Designing a nanobody against a ParB/Sulfiredoxin domain-containing protein

The target is a ParB/Sulfiredoxin domain-containing protein from the Patescibacteria group.

Target sequence: MLLNNKFITASKQIYVHPEHTEHAFDLPFWRDNEKLWALKVPVEEINISELLWIFDIPFWEDVDGNIVITPNEVINNPDQFIEHYNKIQATDTSYPIDIMKNKKGKWLTLDGLHRLVKLFLNKKTKIRVRKIPPELIHLTARDE

Starting nanobody, numbered sequentially along the chain: EVQLVESGGGLVQAGGSLRLSCVASGIILSKELLAWYRQPPGNERDWVATIEDSTLYYADSVKGRFTVSRDNAKNTLYLQMNSLEPEDTATYYCWDVKSQIWGQGTLVTVSS

Folding the sequences together gives this model.
């Protein structure tokens, strides 16, 4: 569905399960990850504990494209969720996690959820993040 | 070595004005992306404003009240703060994208 005429033609917004929409962003456009990474925002350090609250929220797709898999399910059942587990193991944790405050004022991961899980599994307590100002997120909208 | 030094902070009454300066050494400001951030006491550091080339971006909370400008001859970035409110109380920092360097900060206290 196209909202507010900020057209994104290459892919659609990831569907969030209706029971969890209060934890998501309500962006009127599809985000371009390359434009997000190009934003000039400082890298800061925070306690990983501020980001772990989403590990019980389904943000990942199953094989049929349904957003029903939680990070904790992958952590506890790697053989059952091998594609996600392999992404976690392969990800490069040298890149900071991009976060933005959601509607409830909590830090939600915009980019880097597999990296976040890997950092958690590696017992990291302090992690590198970029706190994306909500006023700048529109600069990451996909062209056409 | 790159250094950024903020100054111009102080105590001011609500409704008043202050101009902060960020003097740079070791870089040439005319070609840099620079930002102002602020950290209220006991809180997280918040974005205030960014200058990239000739384009200016402002946080919604300061738009219309704060103005960023640059004096290339003095290698200095300014933050003109008008119509100050108690919520503007914070330590103000400048930040340079290329060097990833923060200044040491200058404290602004707005009293009611």
């Amino acid at each position: 569905m196209l909202l507010n005429n900020k057209f994104i033609t290459a892919s659609k917004q990831i569907y969030v399960h209706p029971e969890h929409t209060e934890h998501a962003f309500d962006l009127p456009f599809w985000r371009d990850n390359e434009k997000l990474w190009a934003l000039k925002v400082p890298v800061e350090e925070i306690n990983i504990s501020e980001l772990l609250w989403i590990f019980d929220i389904p943000f990942w797709e199953d094989v049929d494209g349904n957003i029903v898999i939680t990070p904790n399910e992958v952590i506890n059942n790697p053989d059952q969720f091998i594609e996600h587990y392999n992404k976690i193991q392969a990800t490069d944790t040298s890149y900071p996690i991009d976060i933005m405050k959601n509607k409830k004022g909590k830090w939600l991961t915009l980019d880097g959820l597999h990296r976040l899980v890997k950092l958690f599994l590696n017992k990291k307590t302090k992690i590198r993040v970029r706190k994306i100002p909500p006023e700048l997120i529109h600069l990451t909208a996909r062209d056409e | 070595e790159v250094q950024l030094v903020e100054s111009g902070g102080g105590l001011v009454q609500a409704g008043g004005s202050l101009r902060l300066s960020c003097v740079a050494s070791g870089i040439i400001l005319s070609k840099e992306l620079l930002a102002w951030y602020r950290q209220p006491p006991g809180n997280e550091r918040d974005w205030v404003a960014t200058i990239e080339d000739s384009t200016l971006y402002y946080a919604d909370s300061v738009k219309g009240r704060f103005t960023v400008s640059r004096d290339n001859a003095k290698n200095t970035l300014y933050l003109q703060m008008n119509s100050l409110e108690p919520e503007d109380t914070a330590t103000y920092y400048c930040w340079d994208v290329k060097s990833q360097i923060w200044g040491q900060g200058t404290l602004v206290t707005v009293s009611s």

Every structure and binding effect here is computed rather than measured.

1. Given W95G, the model expects far weaker binding than for the starting nanobody, our first baseline. W95, in the binder's CDR3, lies against target K40, V41 and P42. With glycine there, the nanobody can no longer be placed reliably on the target. The broad indole ring presumably supplies nonpolar contact that a residue with no side chain cannot, and W95 stays.

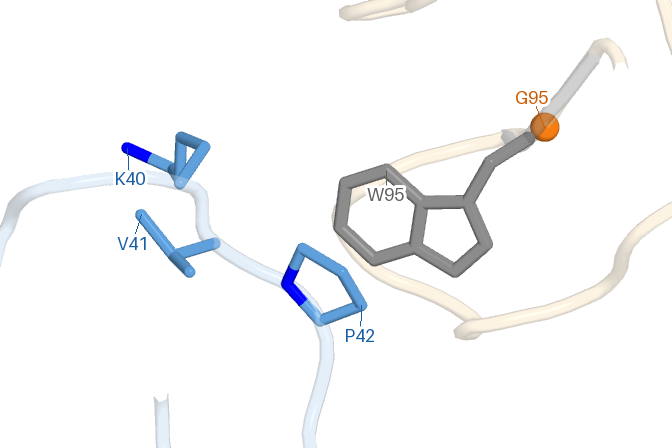
W95G laid onto the baseline's pose near target K40, V41 and P42, with the old side chain gray, the new residue orange and the target's residues blue. Each close-up shows one of several predicted models, with close polar atoms joined by dashes; the text counts only contacts that most of the models share.

2. The predicted verdict on Y57N is sharply reduced binding. This CDR2 tyrosine rests on L136 and L139 in a target helix, whereas the asparagine design yields no trustworthy complex. A short polar amide is probably a poor partner for leucines, so the baseline stands.

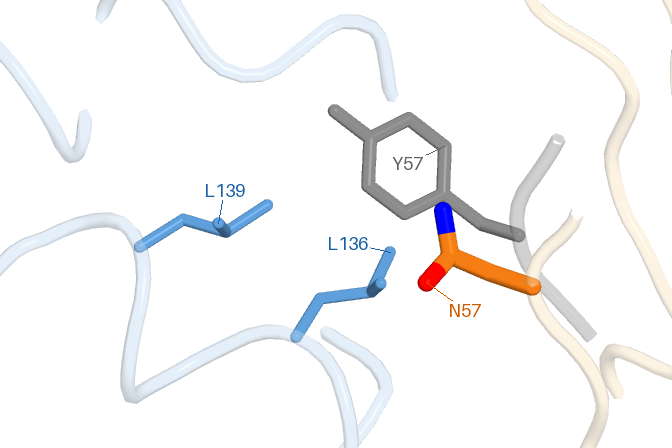
Binder replacement Y57N beside target L136 and L139.

3. The Y57R change is predicted to hurt binding. Arginine still reaches target L139 but gives up the tyrosine's contact with L136. Its long aliphatic stem may stand in for part of the ring, which would explain a milder loss than with asparagine. The binder keeps Y57.

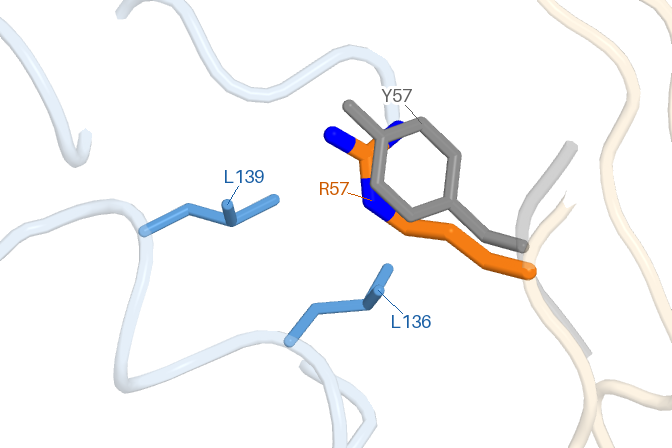
Binder replacement Y57R with target L136 and L139.

4. I28T+L33F, both in CDR1, improves predicted affinity for the target. Binder position 28 makes no lasting target contact before or after, and F33 leans on target K40 as the leucine did. Elsewhere, the binder's framework E44 gains a hydrogen bond to target W107. Because the replacements arrive together, neither can take the credit alone. Both enter the baseline.

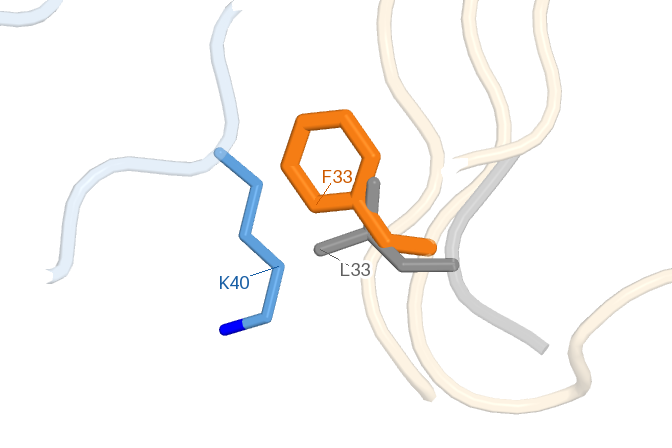
Binder replacement L33F next to target K40.

5. With W95D, the binder is expected to be much looser than the baseline. Where tryptophan covered target K40, V41 and P42, aspartate leaves the model without a convincing bound arrangement. An acid near a lysine can look attractive, but it likely cannot make up for the lost ring, and burying a charge against valine and proline is costly. The replacement is dropped.

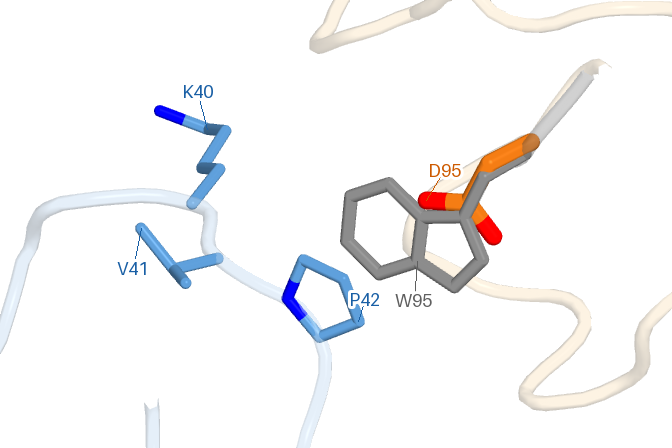
W95D laid onto the baseline's pose, with target K40, V41 and P42.

6. Given V97Y in CDR3, the model expects improved binding. Valine and tyrosine both sit against target K40, so the partner is unchanged. Lysine has a long hydrocarbon stem beneath its charged tip, and an aromatic ring can plausibly cover more of it than valine does. Y97 joins the baseline.

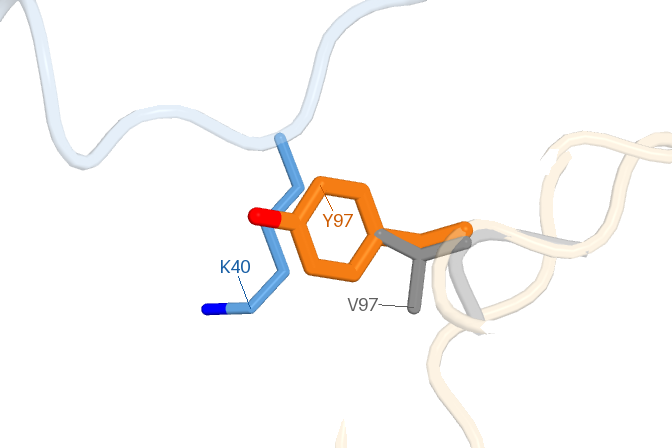
Binder replacement V97Y alongside target K40.

7. The computed verdict on E52Q is greatly reduced binding. In the baseline, E52 of CDR2 forms a salt bridge with target K40, and with glutamine no dependable complex emerges. Glutamine is nearly the same size and shape as glutamate, which points to the negative charge as the feature that matters. E52 is retained.

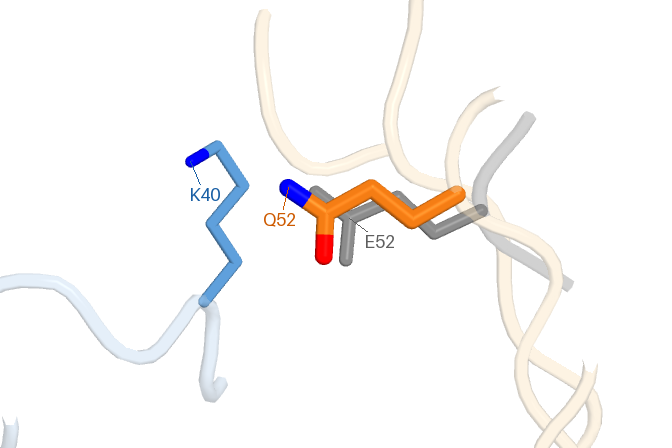
Binder replacement E52Q near target K40.

8. The F33L+Y58R change is about neutral for predicted binding. Leucine, back at CDR1 position 33, meets target K40 as phenylalanine did, while CDR2 position 58 only grazes target E135 as either tyrosine or arginine. No salt bridge appears despite the opposite charges. The ring at 33 may be dispensable, although offsetting effects cannot be excluded. Neither replacement is kept.

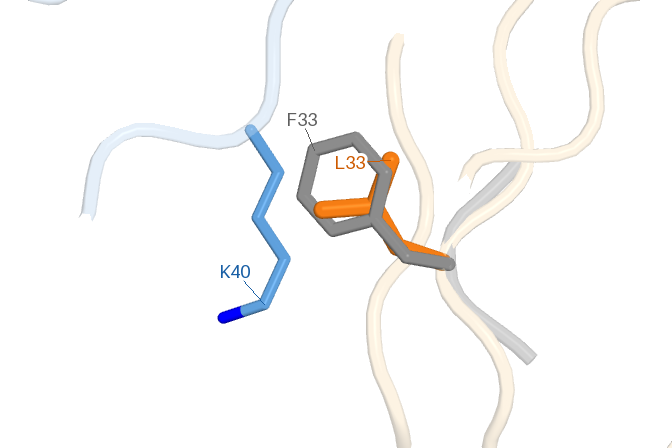
Binder replacement F33L with target K40.

9. E52F severely weakens predicted affinity for the target. The acid that paired with target K40 is gone, and the model cannot settle on how the nanobody sits. Together with E52Q, this suggests that neither a neutral amide nor aromatic bulk substitutes for the charge here. The baseline is unchanged.

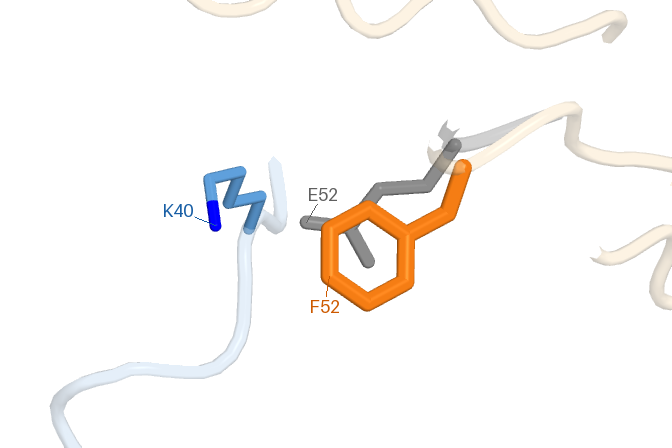
E52F laid onto the baseline's pose, with target K40.

10. With L34A in CDR1, predicted binding is on par with the baseline. Neither leucine nor alanine engages the target consistently, so trimming this side chain apparently takes nothing from the interface. With no gain, L34 remains.

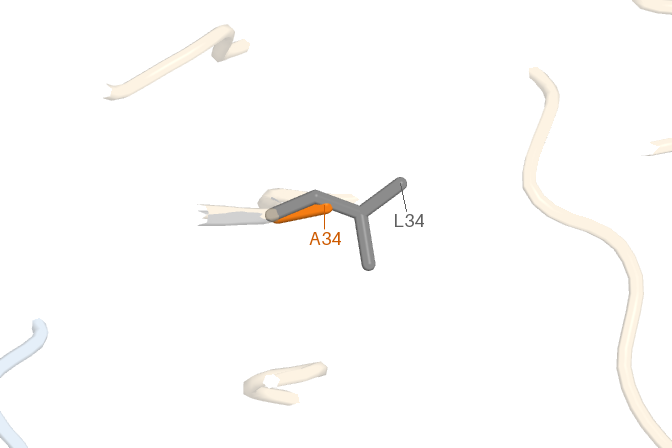
Binder replacement L34A, with no target residue close enough to draw.

11. Given F33G, the model expects stronger binding. Phenylalanine lay against target K40, while glycine has no persistent target contact, so the contacts do not explain the gain. Removing the side chain might let CDR1 relax, or leave binder E52 and Y97 more room around the lysine, but that is conjecture. G33 goes into the baseline.

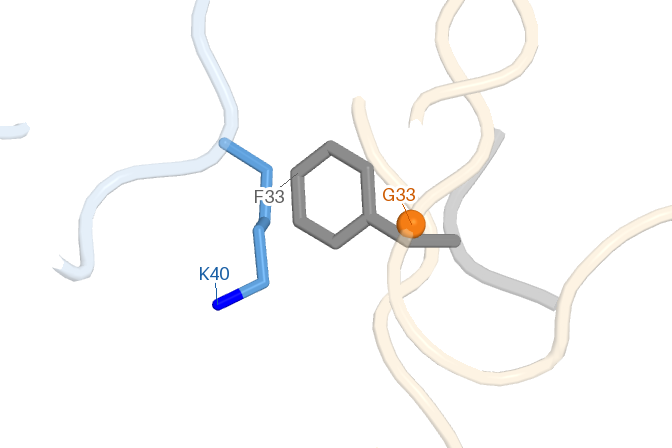
Binder replacement F33G beside target K40.

12. The predicted verdict on Y57F is essentially unchanged binding. Phenylalanine covers target L136 and L139 just as tyrosine does. Set beside the asparagine and arginine results, this implies that the ring does the work and the hydroxyl adds little. The baseline keeps its tyrosine.

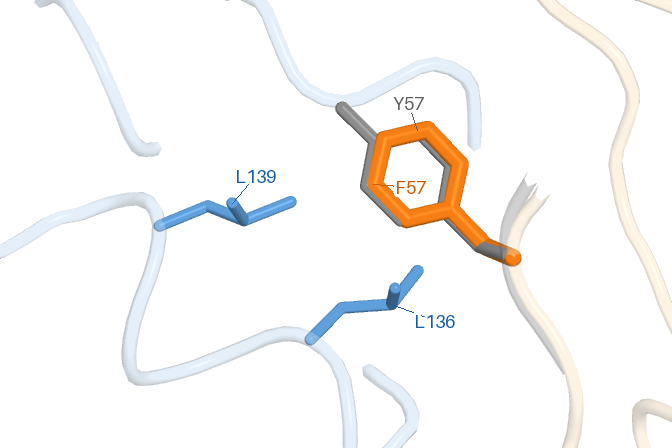
Binder replacement Y57F next to target L136 and L139.

13. The E32D change in CDR1 is modelled as roughly neutral for binding. Either acid only brushes target K40, so shortening the side chain probably disturbs little. Unlike binder E52, this residue has no salt bridge to lose. E32 stays.

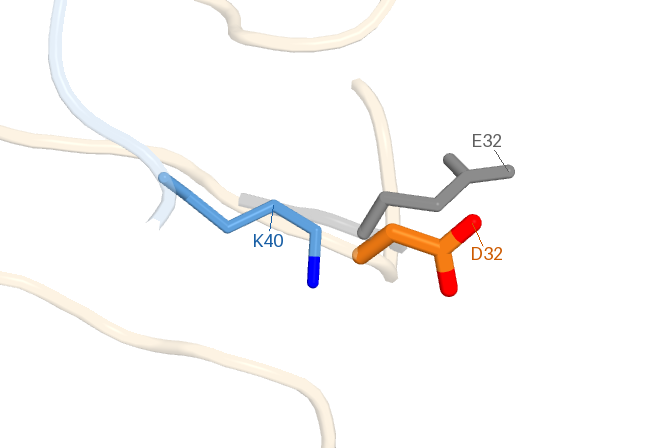
Binder replacement E32D with target K40.

14. L56P leaves predicted affinity about where it is. This CDR2 position has no sustained contact with the target in either form. Proline restricts the backbone, yet the model seems to tolerate it even right beside binder Y57. It is not carried forward.

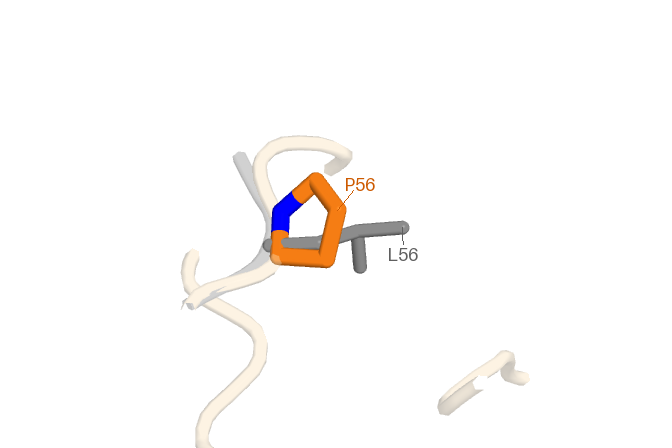
Binder replacement L56P, with no target residue near enough to show.

15. With A59H in CDR2, the binder is expected to hold about as tightly as the baseline. Alanine skims target E135, and the larger histidine makes fuller contact with it. The added contact brings no evident benefit, perhaps because covering a charged side chain also costs it some hydration. A59 is retained.

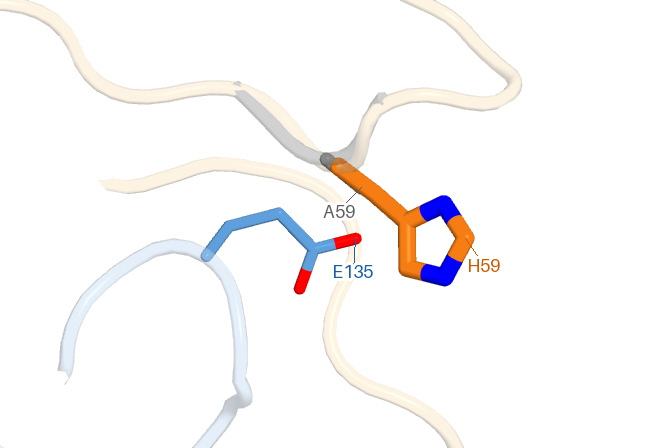
Binder replacement A59H alongside target E135.

16. Given W95Q, the model expects diminished binding. Glutamine holds on to target P42 but loses the tryptophan's contacts with K40 and V41. Binder Y97 now reaches target V41, while the salt bridge from binder E52 to target K40 disappears. The tryptophan may therefore help organize its neighbors as well as cover the target. The loss is milder than with glycine or aspartate, though those were made on earlier baselines, and W95 stays.

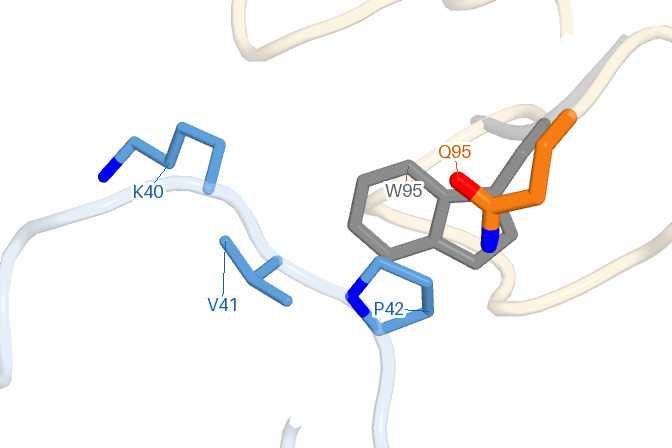
Binder replacement W95Q with target K40, V41 and P42.

The best design overall is the one from design 11. Relative to the start it carries I28T+L33G+V97Y, with position 33 reaching glycine by way of phenylalanine. It is predicted to bind far better than the starting nanobody, and its interface is modelled with confidence.

Final sequence: EVQLVESGGGLVQAGGSLRLSCVASGITLSKEGLAWYRQPPGNERDWVATIEDSTLYYADSVKGRFTVSRDNAKNTLYLQMNSLEPEDTATYYCWDYKSQIWGQGTLVTVSS

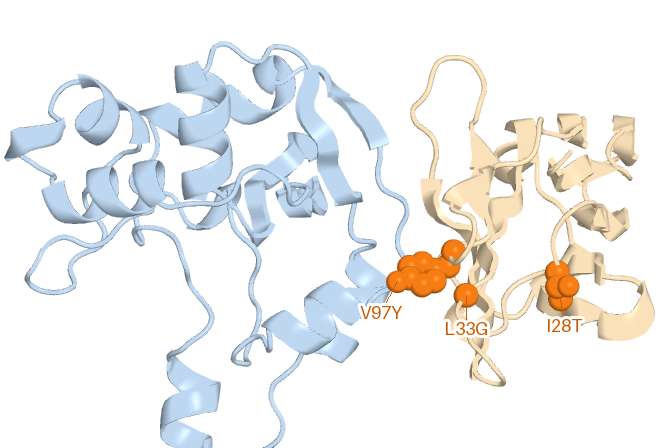
The whole final complex, with the target pale blue, the binder pale orange and the side chains that differ from the start as orange spheres.

For this target, the predictions favor aromatic side chains over its nonpolar surfaces, together with a well-placed acid. The target's K40, V41 and P42 stretch is best served by tryptophan at binder position 95, among the residues tried. Target K40 also favors glutamate at binder position 52 for a salt bridge, and tyrosine over valine at 97. The target's helical L136 and L139 call for an aromatic ring at binder position 57, where tyrosine and phenylalanine do about equally well.

The nanobody's framework supplies the rest of the modelled interface. Binder Y37 and W102 lie against target P42, binder W47 covers target P133, E135 and L136, and binder D60 makes a backbone hydrogen bond to target E135 despite their like charges. Binder E44 forms salt bridges with target K101 and K131 and a hydrogen bond to target W107, though it also sits near the target's acidic E50. None of these framework positions was varied, so their preferences are untested.

The predictions argue against small or polar residues at binder position 95, giving up the ring at 57, and removing the charge at 52. Bulk is unnecessary at 33, where glycine is favored over phenylalanine even though it loses a contact. The replacements tried at the binder's peripheral positions 32, 34, 56, 58 (alongside F33L) and 59 leave expected binding much the same.